# Side-chain chemistry in an antibody interface with ribosomal protein bS16

A surface that mixes lysines and arginines with scattered acids and nonpolar groups poses a chemical problem: a binder must cover the nonpolar parts while compensating any charge it removes from water. Such a site on the small ribosomal subunit protein bS16 of Clostridioides difficile was the target of an antibody Fv. All structures and binding outcomes here were predicted from modeled complexes rather than measured.

Target sequence: MAVKIRLKRMGANKKPFYRIVVADSRAPRDGKFIEEIGYYNPISEPKQVRINDEKAIKWLATGAQPTEVVKKLLVKNGVIEKFEASKQAK

Starting Fv: VH: QVQLVQSGAEVKKPGSSVKVSCKASGGSASLGAISWVRQAPGQGLEWMGGIIAFLDLANYAQKFQGRVTITADESTSTAYMELSSLRSEDTAVYYCARSLDPLRLDGLEVWGKGTTVTVSS VL: QSVLTQPPSVSAAPGQKVTISCSGSSSNIGSHDVSWYQQLPGTAPKLLIYDDDERPSGIPDRFSGSKSGTSATLGITGLQTGDEADYYCGTAEGDDVPRAVFGGGTKLTVL

Predicted complex (target, then binder):
């Protein structure tokens, strides 16, 4: 029932690259996810964070819970601010 | 080519605090993720905590929760570890280390030379 | 009482092979990558192995790592007197901002 927004590491062999995914919290750590909402390349210059704001806000509105790292990424990329604004404007 | 340069040795009295600095220089001077690891005389390595500098996100070993604060200043490429309420058991060499992966606090690739902190009773 | 258990010491003759074990649990080694560190006397630790079995640049291939289940092993072949050091395994523990953990360390004596 609980849905999480978490990082899935993809980069092989010394080069980390992360997908930001929505997954059932009961799903295996190496298993399926419901939807990819972005990615994070922490070693690029400049560091690359790409988030689909519309998808992220939709899942947050349904009660999906980001991990601490994802939450920080969402704050830093302005997604949390947009989400809170959308709630106020109702 | 990156180096972690730590502040100098400290002698402290019980009950006081110490703040050790760790500056990244050379190569890519980005802090990435910095961990603090201590080693008491004749003992093994003990992870105290670390920080993912880009996200200002720290975590700590349970043993040190409430006594240690780890911070980072990206503008100076310097991380800090402050340990309060010092006891004689806190006498150790304190290392900073940078992770291979800037989103992980383990896998410590680059190490500082260590800072000796002596707590005299 | 380390989260990760290593033998306190191992020894072997120059030119021989030695292995050092690291035993953990499903919440650490079973869920996270293992690293190994060498600490020569009077020096800071140095990374030998990361991601279970990868070597950083400059580490000779006589150092190897492997993992099975909740246990990891460091292998050292062609032992040299300069390999006499303390060796630590390390990994992560937990899920949300995993913490780092170390083994208790193993003293390698080359006789």
């Amino acid at each position: 029932m609980a849905v999480k927004i978490r990082l899935k590491r993809m980069g092989a062999n010394k080069k980390p690259f992360y997908r930001i995914v929505v997954a059932d919290s009961r799903a295996p750590r190496d298993g399926k996810f419901i939807e990819e909402i972005g990615y994070y390349n922490p070693i690029s210059e400049p560091k690359q964070v790409r988030i689909n704001d519309e998808k992220a806000i939709k899942w947050l509105a349904t009660g999906a819970q980001p991990t601490e790292v994802v939450k920080k990424l969402l704050v830093k990329n302005g997604v949390i601010e947009k989400f809170e604004a959308s709630k106020q404007a109702k | 080519q990156v180096q972690l340069v730590q502040s100098g040795a400290e002698v402290k009295k019980p009950g006081s605090s110490v703040k050790v600095s760790c500056k990244a220089s050379g190569g890519s001077a980005s802090l990435g993720a910095i961990s603090w690891v201590r080693q008491a005389p004749g003992q093994g390595l003990e992870w105290m905590g670390g920080i993912i500098a880009f996200l200002d996100l720290a975590n700590y070993a349970q043993k040190f929760q409430g006594r240690v604060t780890i911070t980072a200043d990206e503008s100076t490429s310097t991380a800090y570890m402050e340990l309060s309420s010092l006891r004689s058991e806190d006498t150790a060499v304190y290392y900073c280390a940078r992770s291979l992966d800037p989103l992980r606090l383990d896998g410590l690739e680059v190490w500082g030379k260590g800072t000796t902190v002596t707590v005299s009773s | 009482q380390s989260v990760l258990t290593q033998p306190p010491s191992v020894s072997a003759a120059p030119g021989q092979k030695v292995t050092i074990s690291c035993s953990g649990s499903s919440s650490n080694i079973g869920s996270h990558d293992v690293s190994w560190y060498q600490q020569l006397p009077g020096t800071a630790p140095k990374l030998l192995i990361y991601d279970d079995d990868e070597r950083p640049s400059g580490i000779p291939d006589r150092f190897s790592g492997s993992k099975s289940g909740t246990s990891a092993t460091l292998g050292i072949t062609g032992l040299q007197t300069g390999d006499e050091a303390d060796y630590y395994c390390g990994t992560a523990e937990g899920d949300d901002v995993p913490r780092a953990v170390f083994g208790g360390g193993t003293k390698l004596t080359v006789l």

Binder residues are labeled HC (heavy chain) or LC (light chain), and unlabeled residues belong to the target. Numbering is sequential along each chain. Each variant was built on the running best, initially the starting Fv.

## HC I52W + LC G30R + LC D96E

HC I52 grazed V69, LC G30 had no stable contact, and LC D96 lay against T67 and the like-charged E68, hydrogen bonding to the latter's backbone. Predicted affinity for this variant was sharply down. No reliable pose emerged, leaving the cause unexplained.

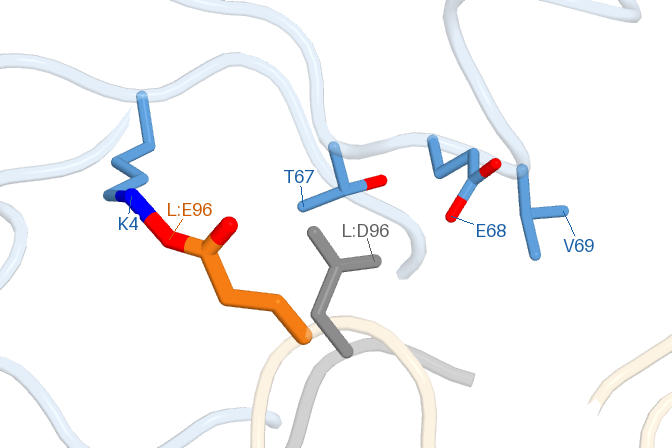
LC D96E is shown with K4, T67, E68 and V69, with the old side chain gray, the new one orange and target residues blue. These views use one predicted model apiece and draw its polar contacts as dashes; the text follows the consensus of the predictions, so the two can differ.

## HC L55Y + HC P102E + LC G30Y

HC L55 rested on helical V69, K72 and L73, HC P102 on P42 and I43, and LC G30 on nothing consistently. These mutations weakened the predicted interaction. HC Y55 exchanged V69 for K76, HC E102 bonded to Y40 and K47, and LC Y30 brushed P28. HC F54 lost Y40 and LC D96 lost its backbone hydrogen bond, so disrupted contacts may have outweighed the new ones.

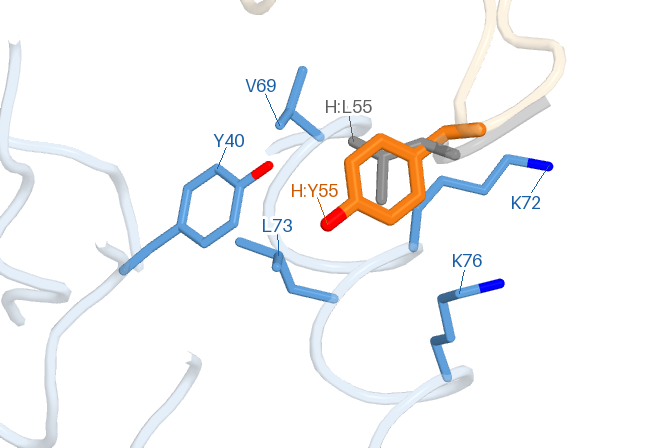
HC L55Y is shown with Y40, V69, K72, L73 and K76.

## LC S31Y + LC D33E + LC V97N

LC S31 skimmed R29, LC D33 formed a salt bridge with R9, and LC V97 touched E68. With these mutations in place, the binder was predicted to outperform the running best, and they were carried forward. LC Y31 packed against R29, LC E33 bridged both R9 and R29 despite nearby D30, and LC N97 stayed on E68. LC D95 also paired with K4. Glutamate's longer reach plausibly helped, although no mutation was isolated.

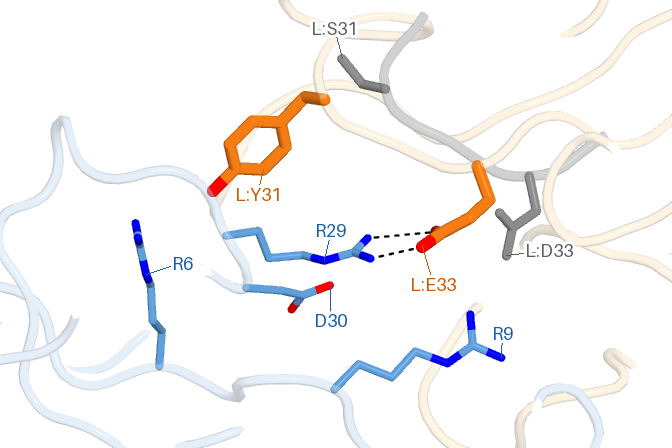
LC D33E + LC S31Y are shown with R6, R9, R29 and D30.

## LC D51I + LC E54Y + LC D96S

LC D51 paired with R9, LC E54 grazed N13, and LC D96 bonded to the E68 backbone. Against the running best, this variant lost on predicted affinity. LC I51 and LC Y54 both settled on K14, while LC S96 made a main-chain hydrogen bond with E68. Removing acids, particularly a partner of R9, probably cost more than the packing returned.

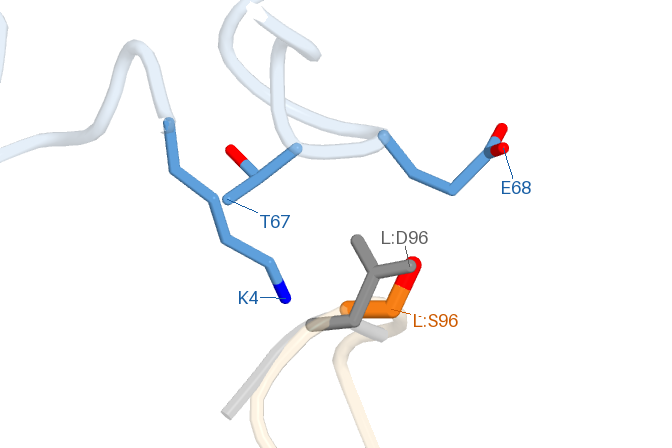
LC D96S is shown with K4, T67 and E68.

## HC I52V + HC L103R + LC Y50F

HC I52 lay at the edge of V69, HC L103 contacted Y18, Y40, P42 and V69, and LC Y50 touched N13 and K14. Computed affinity fell steeply. HC V52 and LC F50 made no lasting contact, and the LC D96 hydrogen bond disappeared. HC R103 kept the leucine's neighbors and added L7, possibly burying an unpaired charge in a largely nonpolar patch.

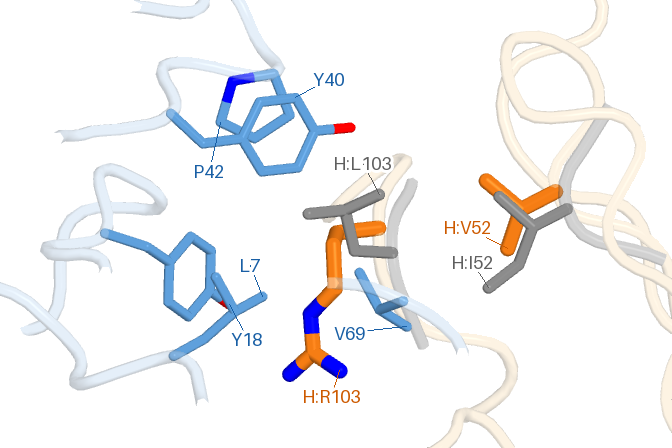
HC L103R + HC I52V are shown with L7, Y18, Y40, P42 and V69.

## HC L103W + LC E33W + LC D51W

HC L103 occupied that same patch, LC E33 paired with R9 and R29, and LC D51 with R9. The substitutions greatly weakened the predicted interaction. Modeling gave no trustworthy pose, so crowding and the loss of the acids facing R9 remained only candidate explanations.

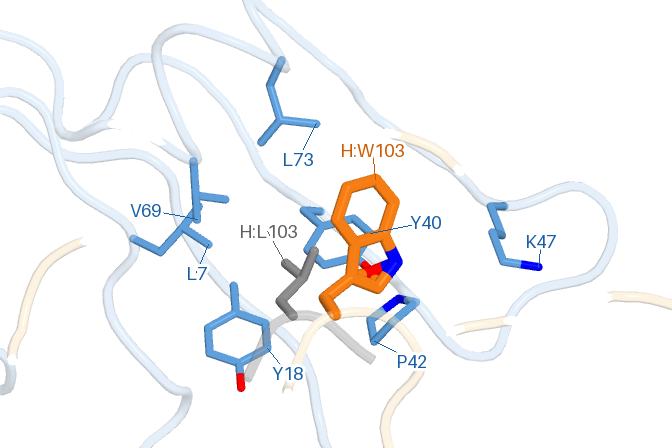
HC L103W is shown with L7, Y18, Y40, P42, K47, V69 and L73.

## HC S30R

HC S30 had no persistent contact with the target. With arginine in its place, the binder roughly matched the running best in predicted affinity, and the mutation was not kept. HC R30 formed a salt bridge with E45 but also approached K47, whose repulsion may have canceled the benefit.

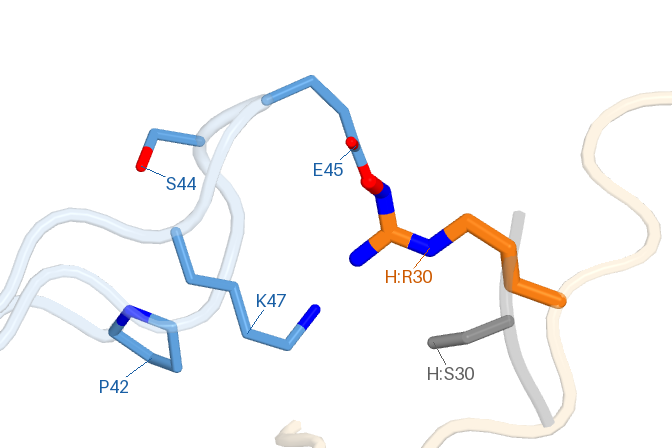
HC S30R is shown with P42, S44, E45 and K47.

## HC L103A

HC L103, in CDR-H3, lay against Y18, Y40, P42 and V69. The alanine variant won on predicted affinity and became the running best. HC A103 retained only Y18 and P42, while HC F54 gained V49. Because this mutation stood alone, the gain was its own. A smaller side chain may have let neighboring loops seat better, consistent with the losses in variants carrying arginine or tryptophan here.

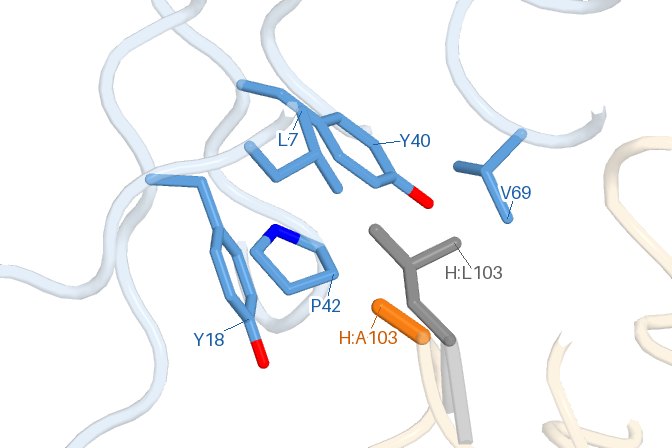
HC L103A is shown with L7, Y18, Y40, P42 and V69.

## LC D95T + LC D96V

LC D95 formed a salt bridge with K4, and LC D96 bonded to the E68 backbone. Predicted affinity went down. LC T95 merely brushed T67, while LC V96 held E68 through the main chain. Losing the K4 pairing was a likely cost, evidently not repaid by removing the like charge beside E68.

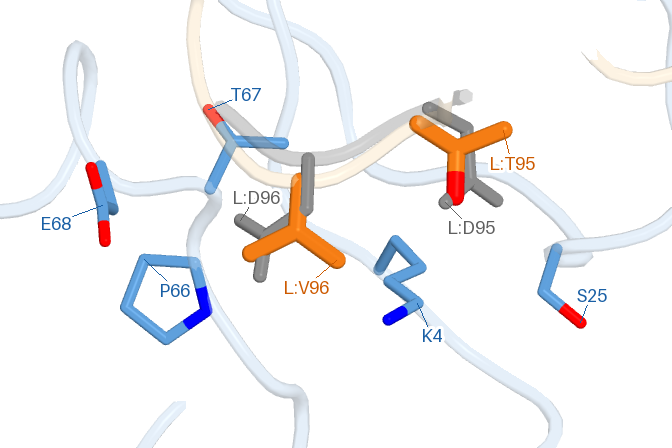
LC D96V + LC D95T are shown with K4, S25, P66, T67 and E68.

## HC L100W + LC Y50F + LC D96E

HC L100 and LC Y50 each grazed K14, and LC D96 engaged the E68 backbone. These mutations left the predicted interaction essentially unchanged and were not retained. HC W100 spread across R9, K14 and P16, LC F50 lost contact, and LC E96 paired with K4 while bonding to E68 through the main chain. HC R104 came near R9, perhaps offsetting those gains.

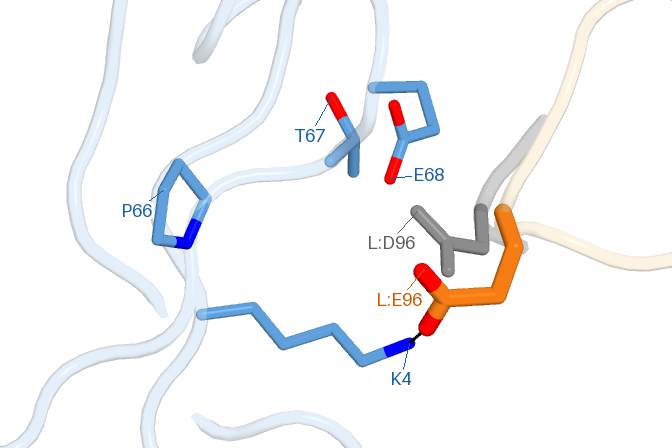
LC D96E is shown with K4, P66, T67 and E68.

## HC F54L + HC D56E + HC D101S

HC F54 contacted Y40, K47, V49 and K76, HC D56 made a backbone hydrogen bond with K72, and HC D101 lay on P16 and Y18, hydrogen bonding to the tyrosine. So mutated, the binder was predicted to fall far short of the running best. Without a dependable pose, the loss could not be traced to particular contacts.

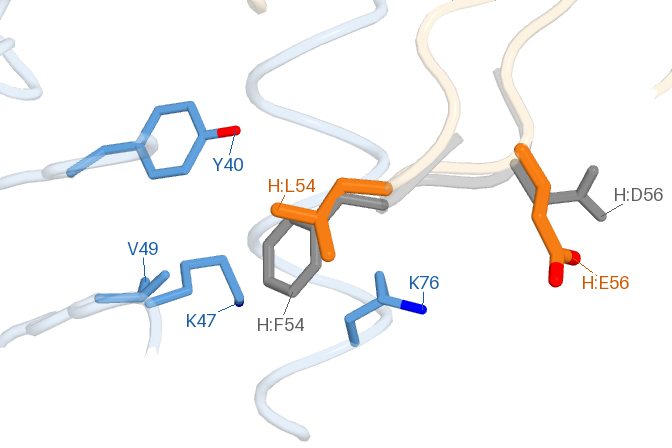
HC F54L + HC D56E are shown with Y40, K47, V49 and K76.

## LC E33Q + LC Y50Q + LC N97K

LC E33 bridged R9 and R29, LC Y50 skimmed K14, and LC N97 touched E68. This variant approximately tied on predicted affinity, and the running best stood. LC Q33 kept only a hydrogen bond to R29, LC Q50 made no stable contact, and LC K97 paired with E68. That pairing, with relief of repulsion from D30, may have balanced the lost salt bridges.

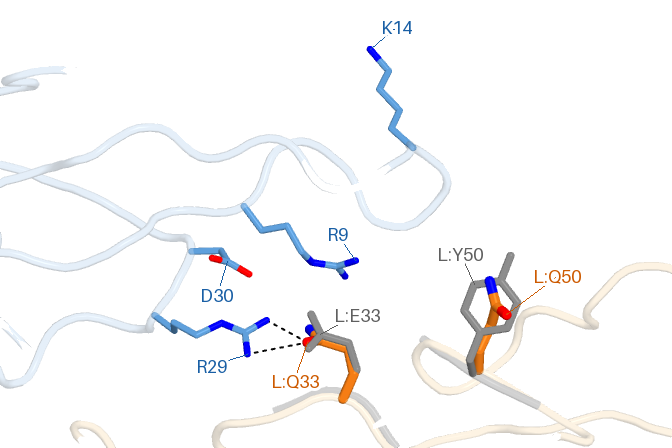
LC E33Q + LC Y50Q are shown with R9, K14, R29 and D30.

## HC F54E + HC D101S + LC D96Y

HC F54 sat among Y40, K47, V49 and K76, HC D101 on P16 and Y18, and LC D96 at the E68 backbone. Computed affinity dropped markedly. HC E54 hydrogen bonded to Y40 but lost V49, HC S101 kept the Y18 bond without the packing, and LC Y96 left E68 for K4 and T67. Both variants containing HC D101S fared very poorly, suggesting a role for the aspartate without isolating it.

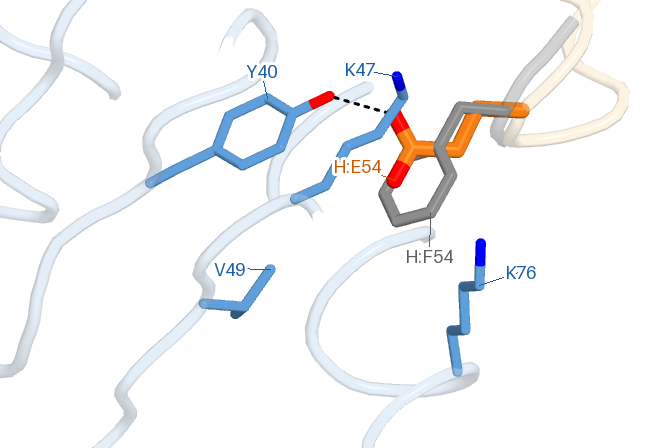
HC F54E is shown with Y40, K47, V49 and K76.

## HC F54S + LC N97E + LC P98S

HC F54 reached Y40, K47, V49 and K76, LC N97 touched E68, and LC P98 rested on V69. The mutations left predicted binding about level and were not adopted. HC S54 kept only K47, LC E97 moved to L7, and LC S98 grazed E68 and V69. New packing by HC A103 on Y40 and LC Y31 on R6 may have compensated. The aromatic ring thus appeared dispensable in this context.

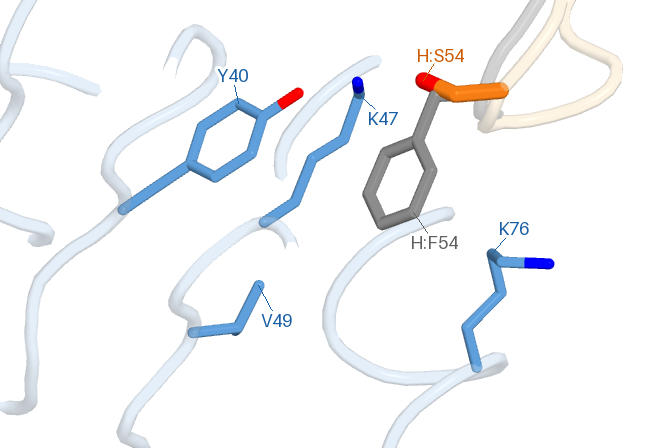
HC F54S is shown with Y40, K47, V49 and K76.

## HC G32L + HC P102S

HC G32 had no stable contact, and HC P102 lay on P42 and I43. With both replaced, the binder outperformed the running best in predicted affinity, and the pair was kept. HC L32 brushed P42, I43 and K47, while HC S102 hydrogen bonded with Y40 and the P42 backbone. Unlike proline, serine offers a backbone NH and a hydroxyl, a plausible source of the gain, although neither mutation was tested alone.

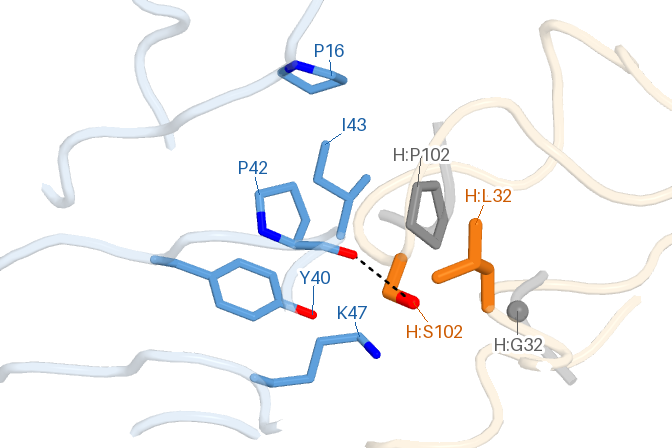
HC P102S + HC G32L are shown with P16, Y40, P42, I43 and K47.

## The resulting design

The overall best combined HC G32L + HC P102S + HC L103A + LC S31Y + LC D33E + LC V97N. It was predicted to bind far better than the starting Fv, with a confidently modeled interface.

Final Fv: VH: QVQLVQSGAEVKKPGSSVKVSCKASGGSASLLAISWVRQAPGQGLEWMGGIIAFLDLANYAQKFQGRVTITADESTSTAYMELSSLRSEDTAVYYCARSLDSARLDGLEVWGKGTTVTVSS VL: QSVLTQPPSVSAAPGQKVTISCSGSSSNIGYHEVSWYQQLPGTAPKLLIYDDDERPSGIPDRFSGSKSGTSATLGITGLQTGDEADYYCGTAEGDDNPRAVFGGGTKLTVL

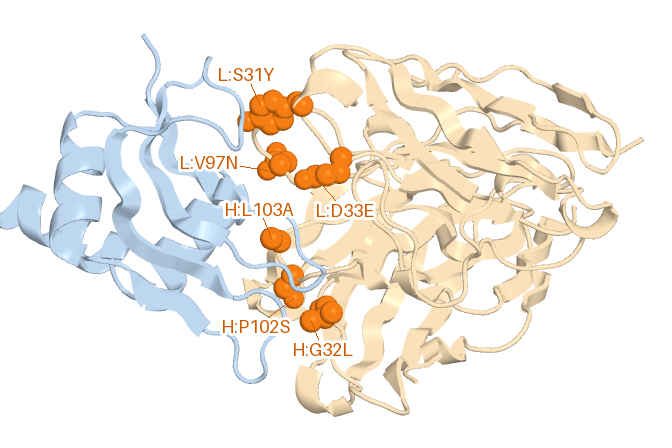
The final complex is shown with the target pale blue, the binder pale orange and side chains that differ from the start as orange spheres.

## What the target asked of a binder

The predictions favored acids facing the basic residues: LC E33 and LC D51 at R9, LC E33 also at R29, and LC D95 at K4, with aromatic LC Y31 beside R6 and R29. Across Y18, Y40 and P42, they favored a compact CDR-H3 with aspartate at HC 101, a small hydrogen-bonding residue at HC 102 and, on the clearest evidence, alanine at HC 103. Nonpolar HC L55, HC L57 and LC P98 covered the helix bearing V69, while HC F54 packed nearby but seemed replaceable. LC D96 held the E68 backbone, and no variant replacing it improved predicted binding.

The predictions argued against bulk or positive charge at HC 103 and against removing the acids at HC 101, LC 51 or LC 95, although this evidence came largely from combined mutations. Added contacts alone were a poor guide, since a new salt bridge beside a like charge brought no predicted gain, whereas trimming a well-packed leucine did.